# Substitutions in a minibinder against PTS lactose/cellobiose transporter subunit IIA

The target was the PTS lactose/cellobiose transporter subunit IIA from Eubacteriales.

Target sequence: MTLEELNGQAMEMIVHSGNGRNMLNQALDALYDGDEETYEAKMTEAKKEMQTAHAAQTKVLQETITDPEAKPDILFTHAQDTLMTVMSEINTARHLAKIMKKLKEIANGK

Starting binder sequence: SPDDKGLDSVLQEVLKLFAYFVSKEEAKAVEKEIKEKVEGFSALDRLIEGLKIMKRSLEKEAESASPNRRIGINRMIKGLKALIKILEAKQ

All structures and binding effects described here come from computation rather than experiment.

1. The variant D3Y/L83V changed binder D3, which grazed target K110, and binder L83, which lay against target M100 and L103. The result was a large predicted loss, so the starting sequence remained the working design. The complex could not be modelled reliably, and neither substitution can be blamed alone.

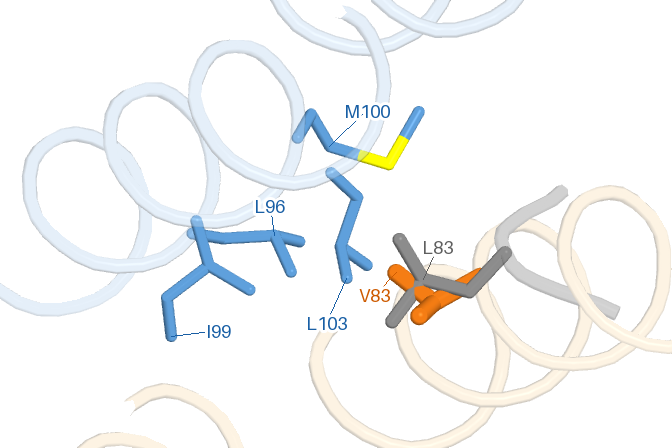
L83V is shown with target L96, I99, M100 and L103, with the old side chain gray, the new one orange and target residues blue. In every panel, a dashed line is a polar contact in that particular model; the text follows the consensus of the predictions, so the two can differ.

2. G6A added a methyl group in binder helix 1, where glycine had brushed target K102 and I106. It was predicted to be neutral and was not kept. Alanine met target I106, and binder L83 reached target L96, but these contacts apparently added little.

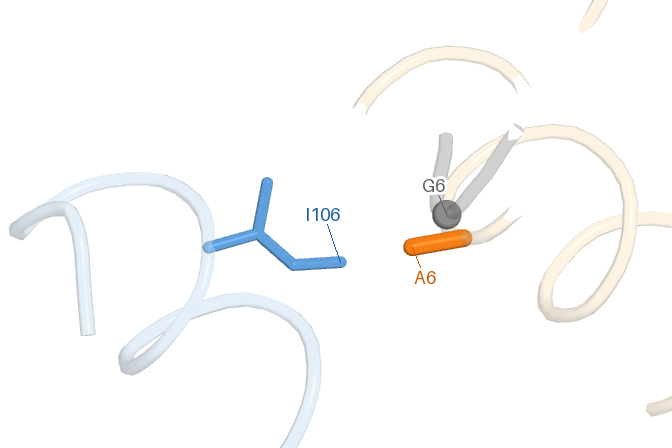
G6A is shown beside target I106.

3. E13V replaced a helix 1 glutamate that rested against target I99. A predicted loss left the working design unchanged. No reliable bound structure emerged to explain it, although valine is shorter than glutamate and generally less suited to a helix.

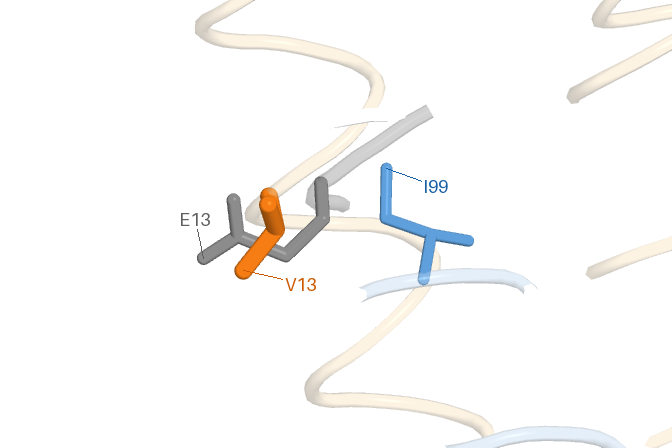
E13V is shown beside target I99.

4. In binder helix 4, A82S added a hydroxyl to an alanine in light contact with target Y32 and M100. The substitution was predicted to be deleterious and was dropped. The binder's placement became uncertain; a polar group may be costly beside these largely nonpolar side chains.

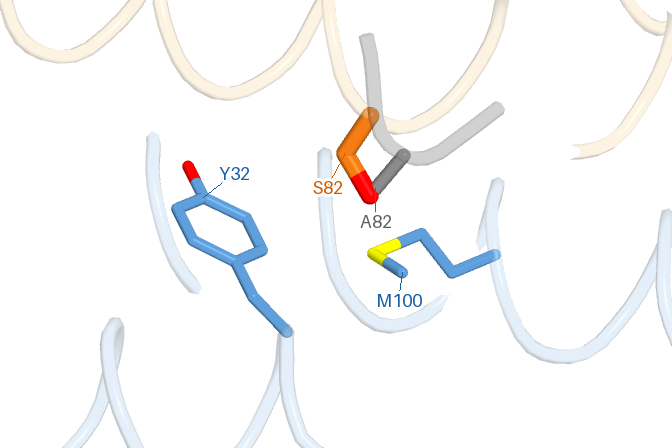
A82S is shown with target Y32 and M100.

5. K90M exchanged a lysine lying against target A107 for methionine, near the binder's C terminus. This gave a predicted gain and entered the working design. Methionine kept the same contact, suggesting that an uncharged chain of similar length better suited the target's nonpolar alanine.

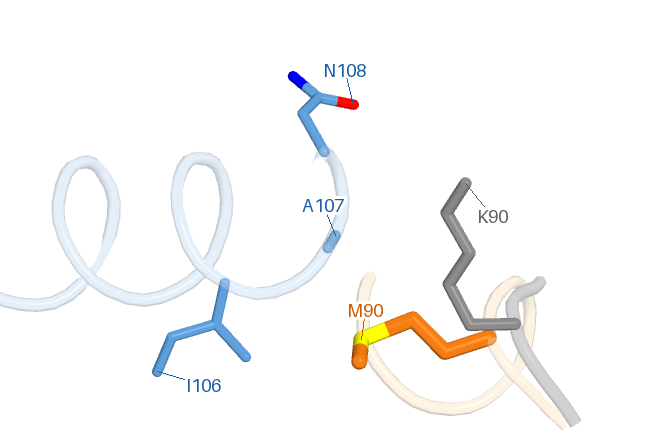
K90M is shown with target I106, A107 and N108.

6. R75Q replaced a helix 4 arginine that formed a salt bridge with target E89, hydrogen bonded to N25 and touched L28, but lay near the target's positively charged R21. Its backbone also hydrogen bonded to target Y32. The substitution was predicted to be beneficial and was carried forward. Glutamine retained only target N25 and L28 as partners, so relief of charge repulsion may have outweighed the lost interactions.

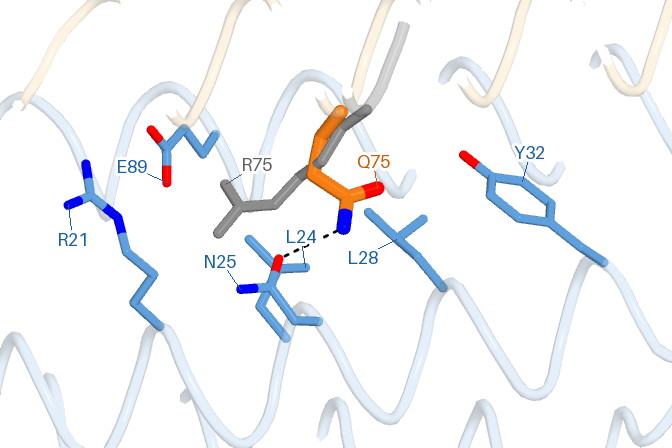
R75Q is shown with target R21, L24, N25, L28, Y32 and E89.

7. Y20N altered a helix 1 tyrosine that had no consistent partner on the target. Predicted binding hardly changed, and tyrosine stayed. Asparagine found no partner either, as expected outside the interface, although binder L17 lost contact with target I99.

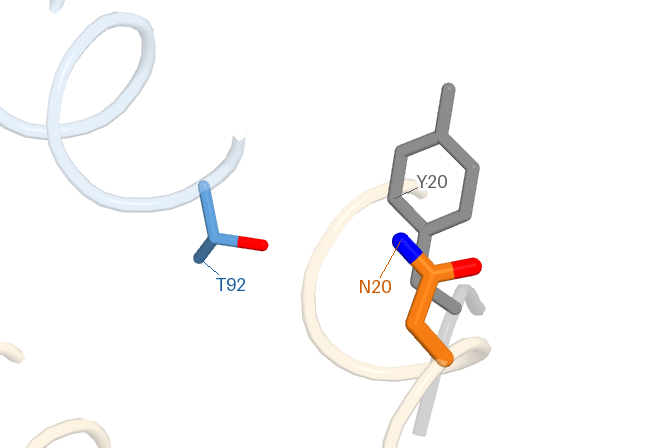
Y20N is shown with target T92.

8. L83I reshaped a binder leucine that now sat against target L96, I99, M100 and L103. The variant was predicted to be neutral and was set aside. Isoleucine held only M100 and L103, and binder I86 lost contact with target K104. Preserving hydrophobic bulk was perhaps sufficient.

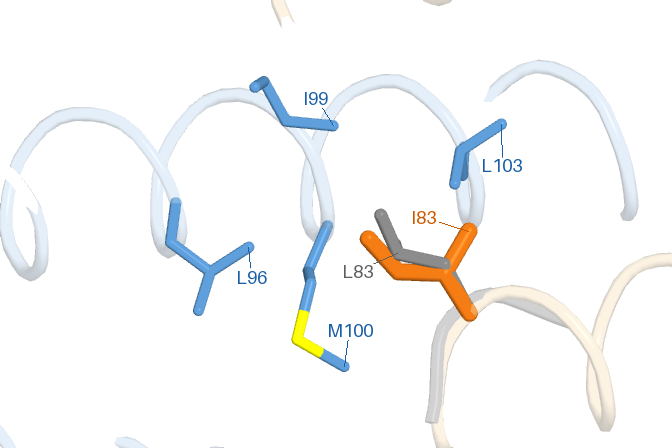
L83I is shown with target L96, I99, M100 and L103.

9. S9V removed a helix 1 hydroxyl that hydrogen bonded to target K102. Neither gain nor loss was predicted, and serine remained. Valine only skimmed the lysine, which suggests that the hydrogen bond had been worth little.

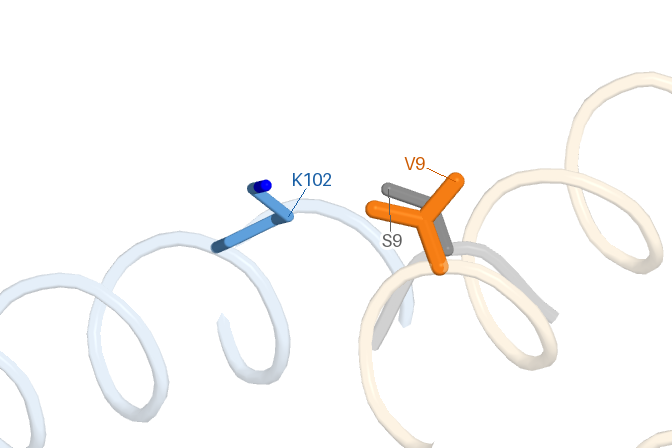
S9V is shown beside target K102.

10. I86V/L87A shortened neighboring helix 4 residues that contacted target K104 and L103, respectively. A predicted gain brought both into the working design. Binder V86 nestled against target M100, L103 and K104, while A87 scarcely reached L103. Elsewhere, binder Q75 gained a hydrogen bond to target E89 and binder M76 met target L96, although backbone hydrogen bonds to target R21 and E89 and a contact with Y32 disappeared. Smaller side chains may have let the helix settle differently, but their separate contributions are unknown.

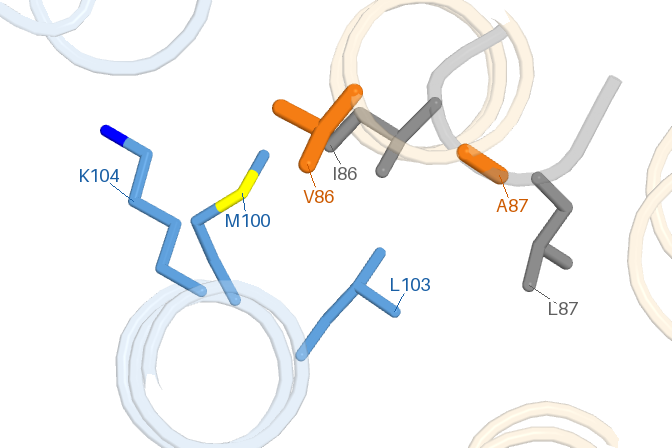
I86V/L87A is shown with target M100, L103 and K104.

11. L17F placed an aromatic ring where the binder's leucine touched target H95 and L96. It was predicted to be neutral and was not adopted. Phenylalanine contacted target T92 and H95, apparently trading one contact for another of similar value.

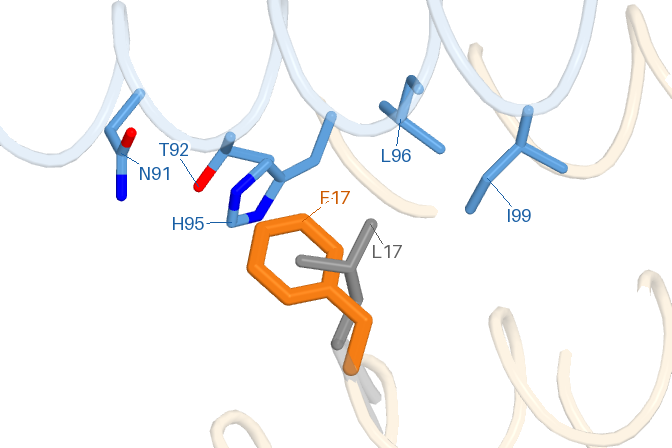
L17F is shown with target N91, T92, H95, L96 and I99.

12. Q75R restored arginine where the binder's glutamine hydrogen bonded to target N25 and E89 and leaned on L28. The reversal produced a predicted loss, so glutamine stayed. Arginine kept N25 and L28 but did not engage E89, and binder M76, K78 and K81 lost contacts with target L28, Y32 or L96. As in variant 6, the smaller, neutral side chain seemed to fit this site better.

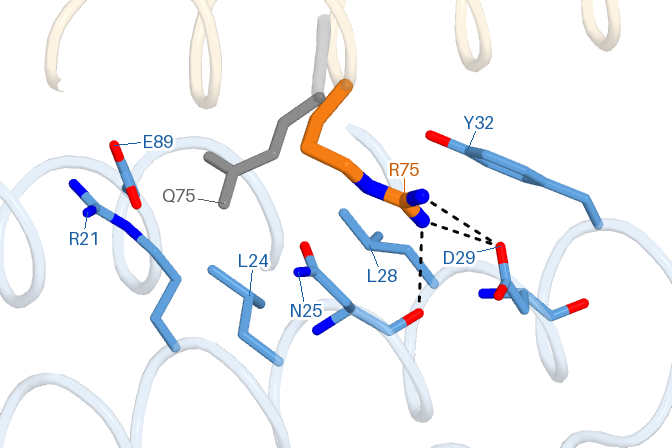
Q75R is shown with target R21, L24, N25, L28, D29, Y32 and E89.

13. E13F/K85T changed both contacting helices. Binder E13 touched target I99 and now formed a salt bridge with K102, while binder K85 lay against target Y32 and hydrogen bonded to its backbone. The pair was predicted to be deleterious and was discarded. Phenylalanine kept only the I99 contact, threonine had no lasting partner, and binder S9 and Q75 lost their hydrogen bonds to target K102 and E89. These polar losses probably mattered, though the cost cannot be divided between the substitutions.

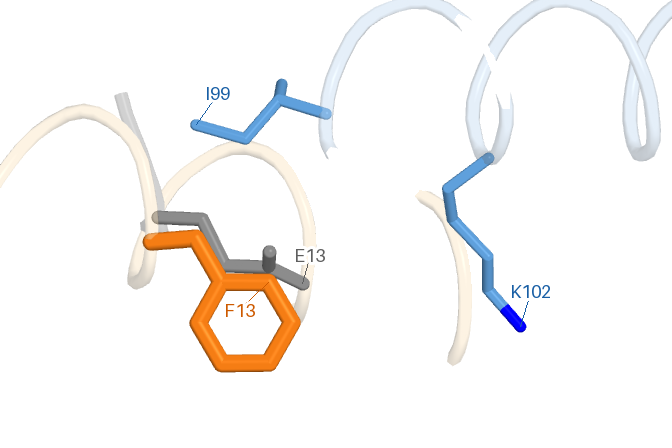
E13F is shown with target I99 and K102.

14. E13V was tested again, now with the binder's glutamate engaging both target I99 and K102. A loss was predicted, and glutamate was retained. Valine touched I99 but could not form the salt bridge, and helix 4 lost contacts with target L28 and Y32. Because valine also fared poorly before that bridge appeared, glutamate's length or helix preference may matter alongside its charge.

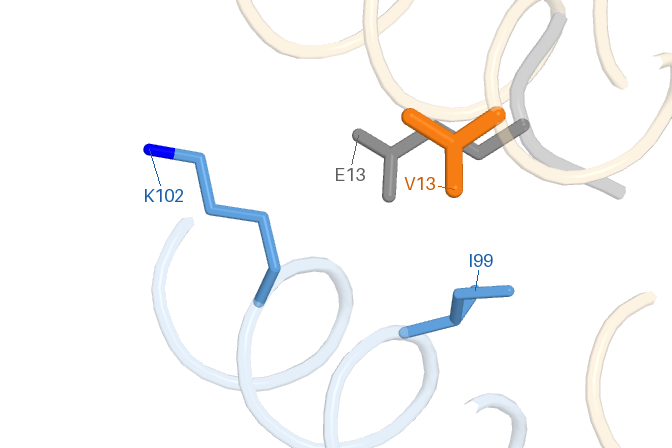
E13V is shown with target I99 and K102.

15. S9E/K78E replaced the binder serine that hydrogen bonded to target K102 and the binder lysine that touched target L28 and paired with D29. Together they were predicted to be neutral, and the working design stood. Binder E9 formed a salt bridge with K102, whereas E78 merely brushed target Y32. With one bridge gained, another lost and other contacts rearranged, the effects may have offset each other.

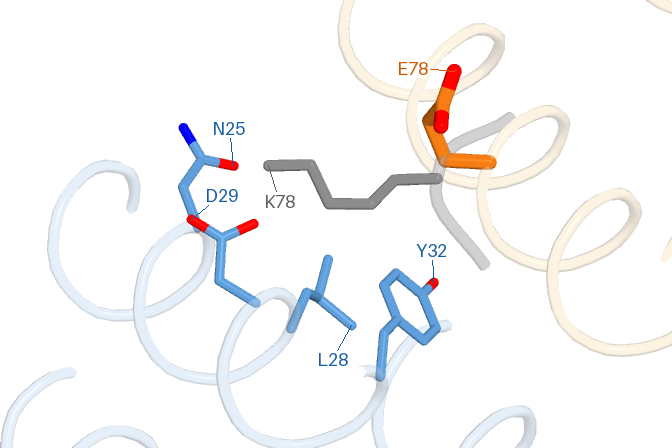
K78E is shown with target N25, L28, D29 and Y32.

16. D3N/K78N put asparagine in place of binder D3, which had no stable contact, and K78, the partner of target L28 and D29. Predicted binding was essentially unchanged, and neither was kept. Binder N3 grazed target I106 and K110, and N78 grazed target Y32. The salt bridge to D29 appeared dispensable, unless the other substitution compensated.

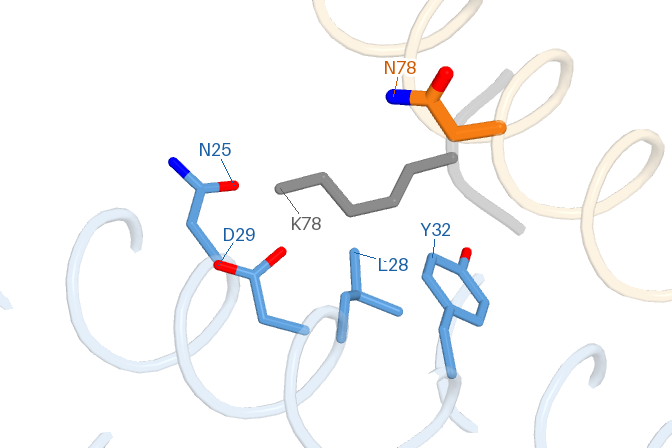
K78N is shown with target N25, L28, D29 and Y32.

17. A82L enlarged the binder alanine resting against target Y32. The outcome was a predicted loss, and alanine stayed. Leucine reached target M100 as well as Y32, but binder Q75 parted from target E89 and binder M76 from target L96. The added bulk probably shifted helix 4 away from more useful contacts.

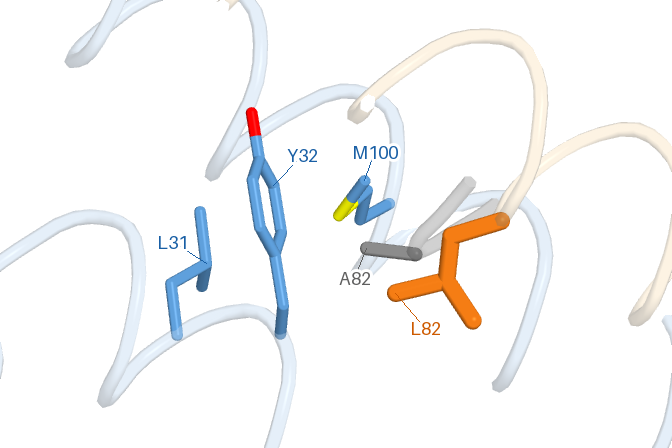
A82L is shown with target L31, Y32 and M100.

18. K78E alone reversed the charge of the binder lysine contacting target L28 and D29. It was predicted to be neutral and was not carried forward. Glutamate only glanced off target Y32, and binder K81 and K85 lost their hold on that tyrosine. A new backbone hydrogen bond from binder G79 to Y32 and contact between binder L83 and target L103 may have compensated.

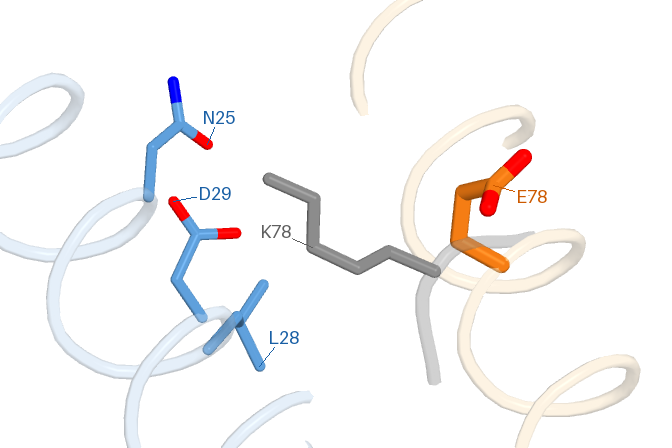
K78E is shown with target N25, L28 and D29.

19. S9E alone replaced the binder serine that hydrogen bonded to target K102. It was predicted to be beneficial and joined the working design. Glutamate formed a salt bridge with the lysine, probably supplying an attraction that neither serine nor valine could. The same substitution had brought no gain alongside the individually neutral K78E, so their effects did not appear simply additive.

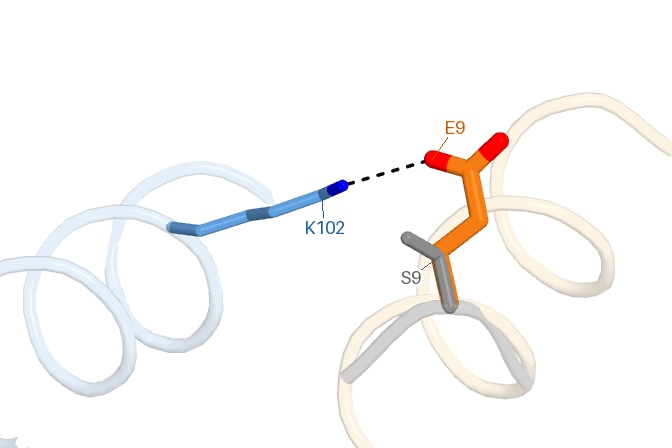
S9E is shown beside target K102.

The best design overall carried S9E/R75Q/I86V/L87A/K90M. It showed a large predicted gain over the start, and its interface was modelled with confidence.

Final binder sequence: SPDDKGLDEVLQEVLKLFAYFVSKEEAKAVEKEIKEKVEGFSALDRLIEGLKIMKRSLEKEAESASPNRRIGINQMIKGLKALIKVAEAMQ

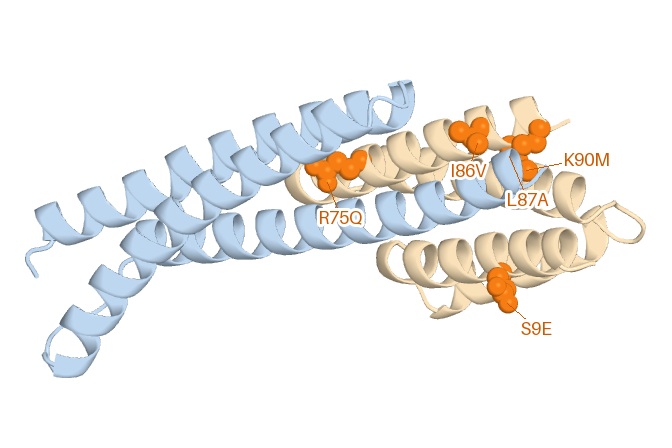
The final complex is shown with the target pale blue, the binder pale orange and the side chains that differ from the start as orange spheres.

For this target, the predictions favor a hydrophobic face on two binder helices, bordered by well-matched polar groups. On helix 1, they favor glutamates at positions 9 and 13 to pair with target K102, while nonpolar binder L7, V10, V14, L17 and F21 follow the target helix from T92 to I106. On helix 4, they favor glutamine at 75 for target N25 and E89, alanine at 82 against target Y32, leucine or isoleucine at 83 against target M100, and methionine at 90 beside target A107. The smaller binder pair V86 and A87 is preferred near target L103, while positions 6, 20 and 78 tolerated the substitutions tried.

The predictions argue against valine at binder position 13, arginine at 75, lysine at 90, and either a hydroxyl or extra bulk at 82. They also disfavor D3Y/L83V and E13F/K85T, which were tested only as pairs.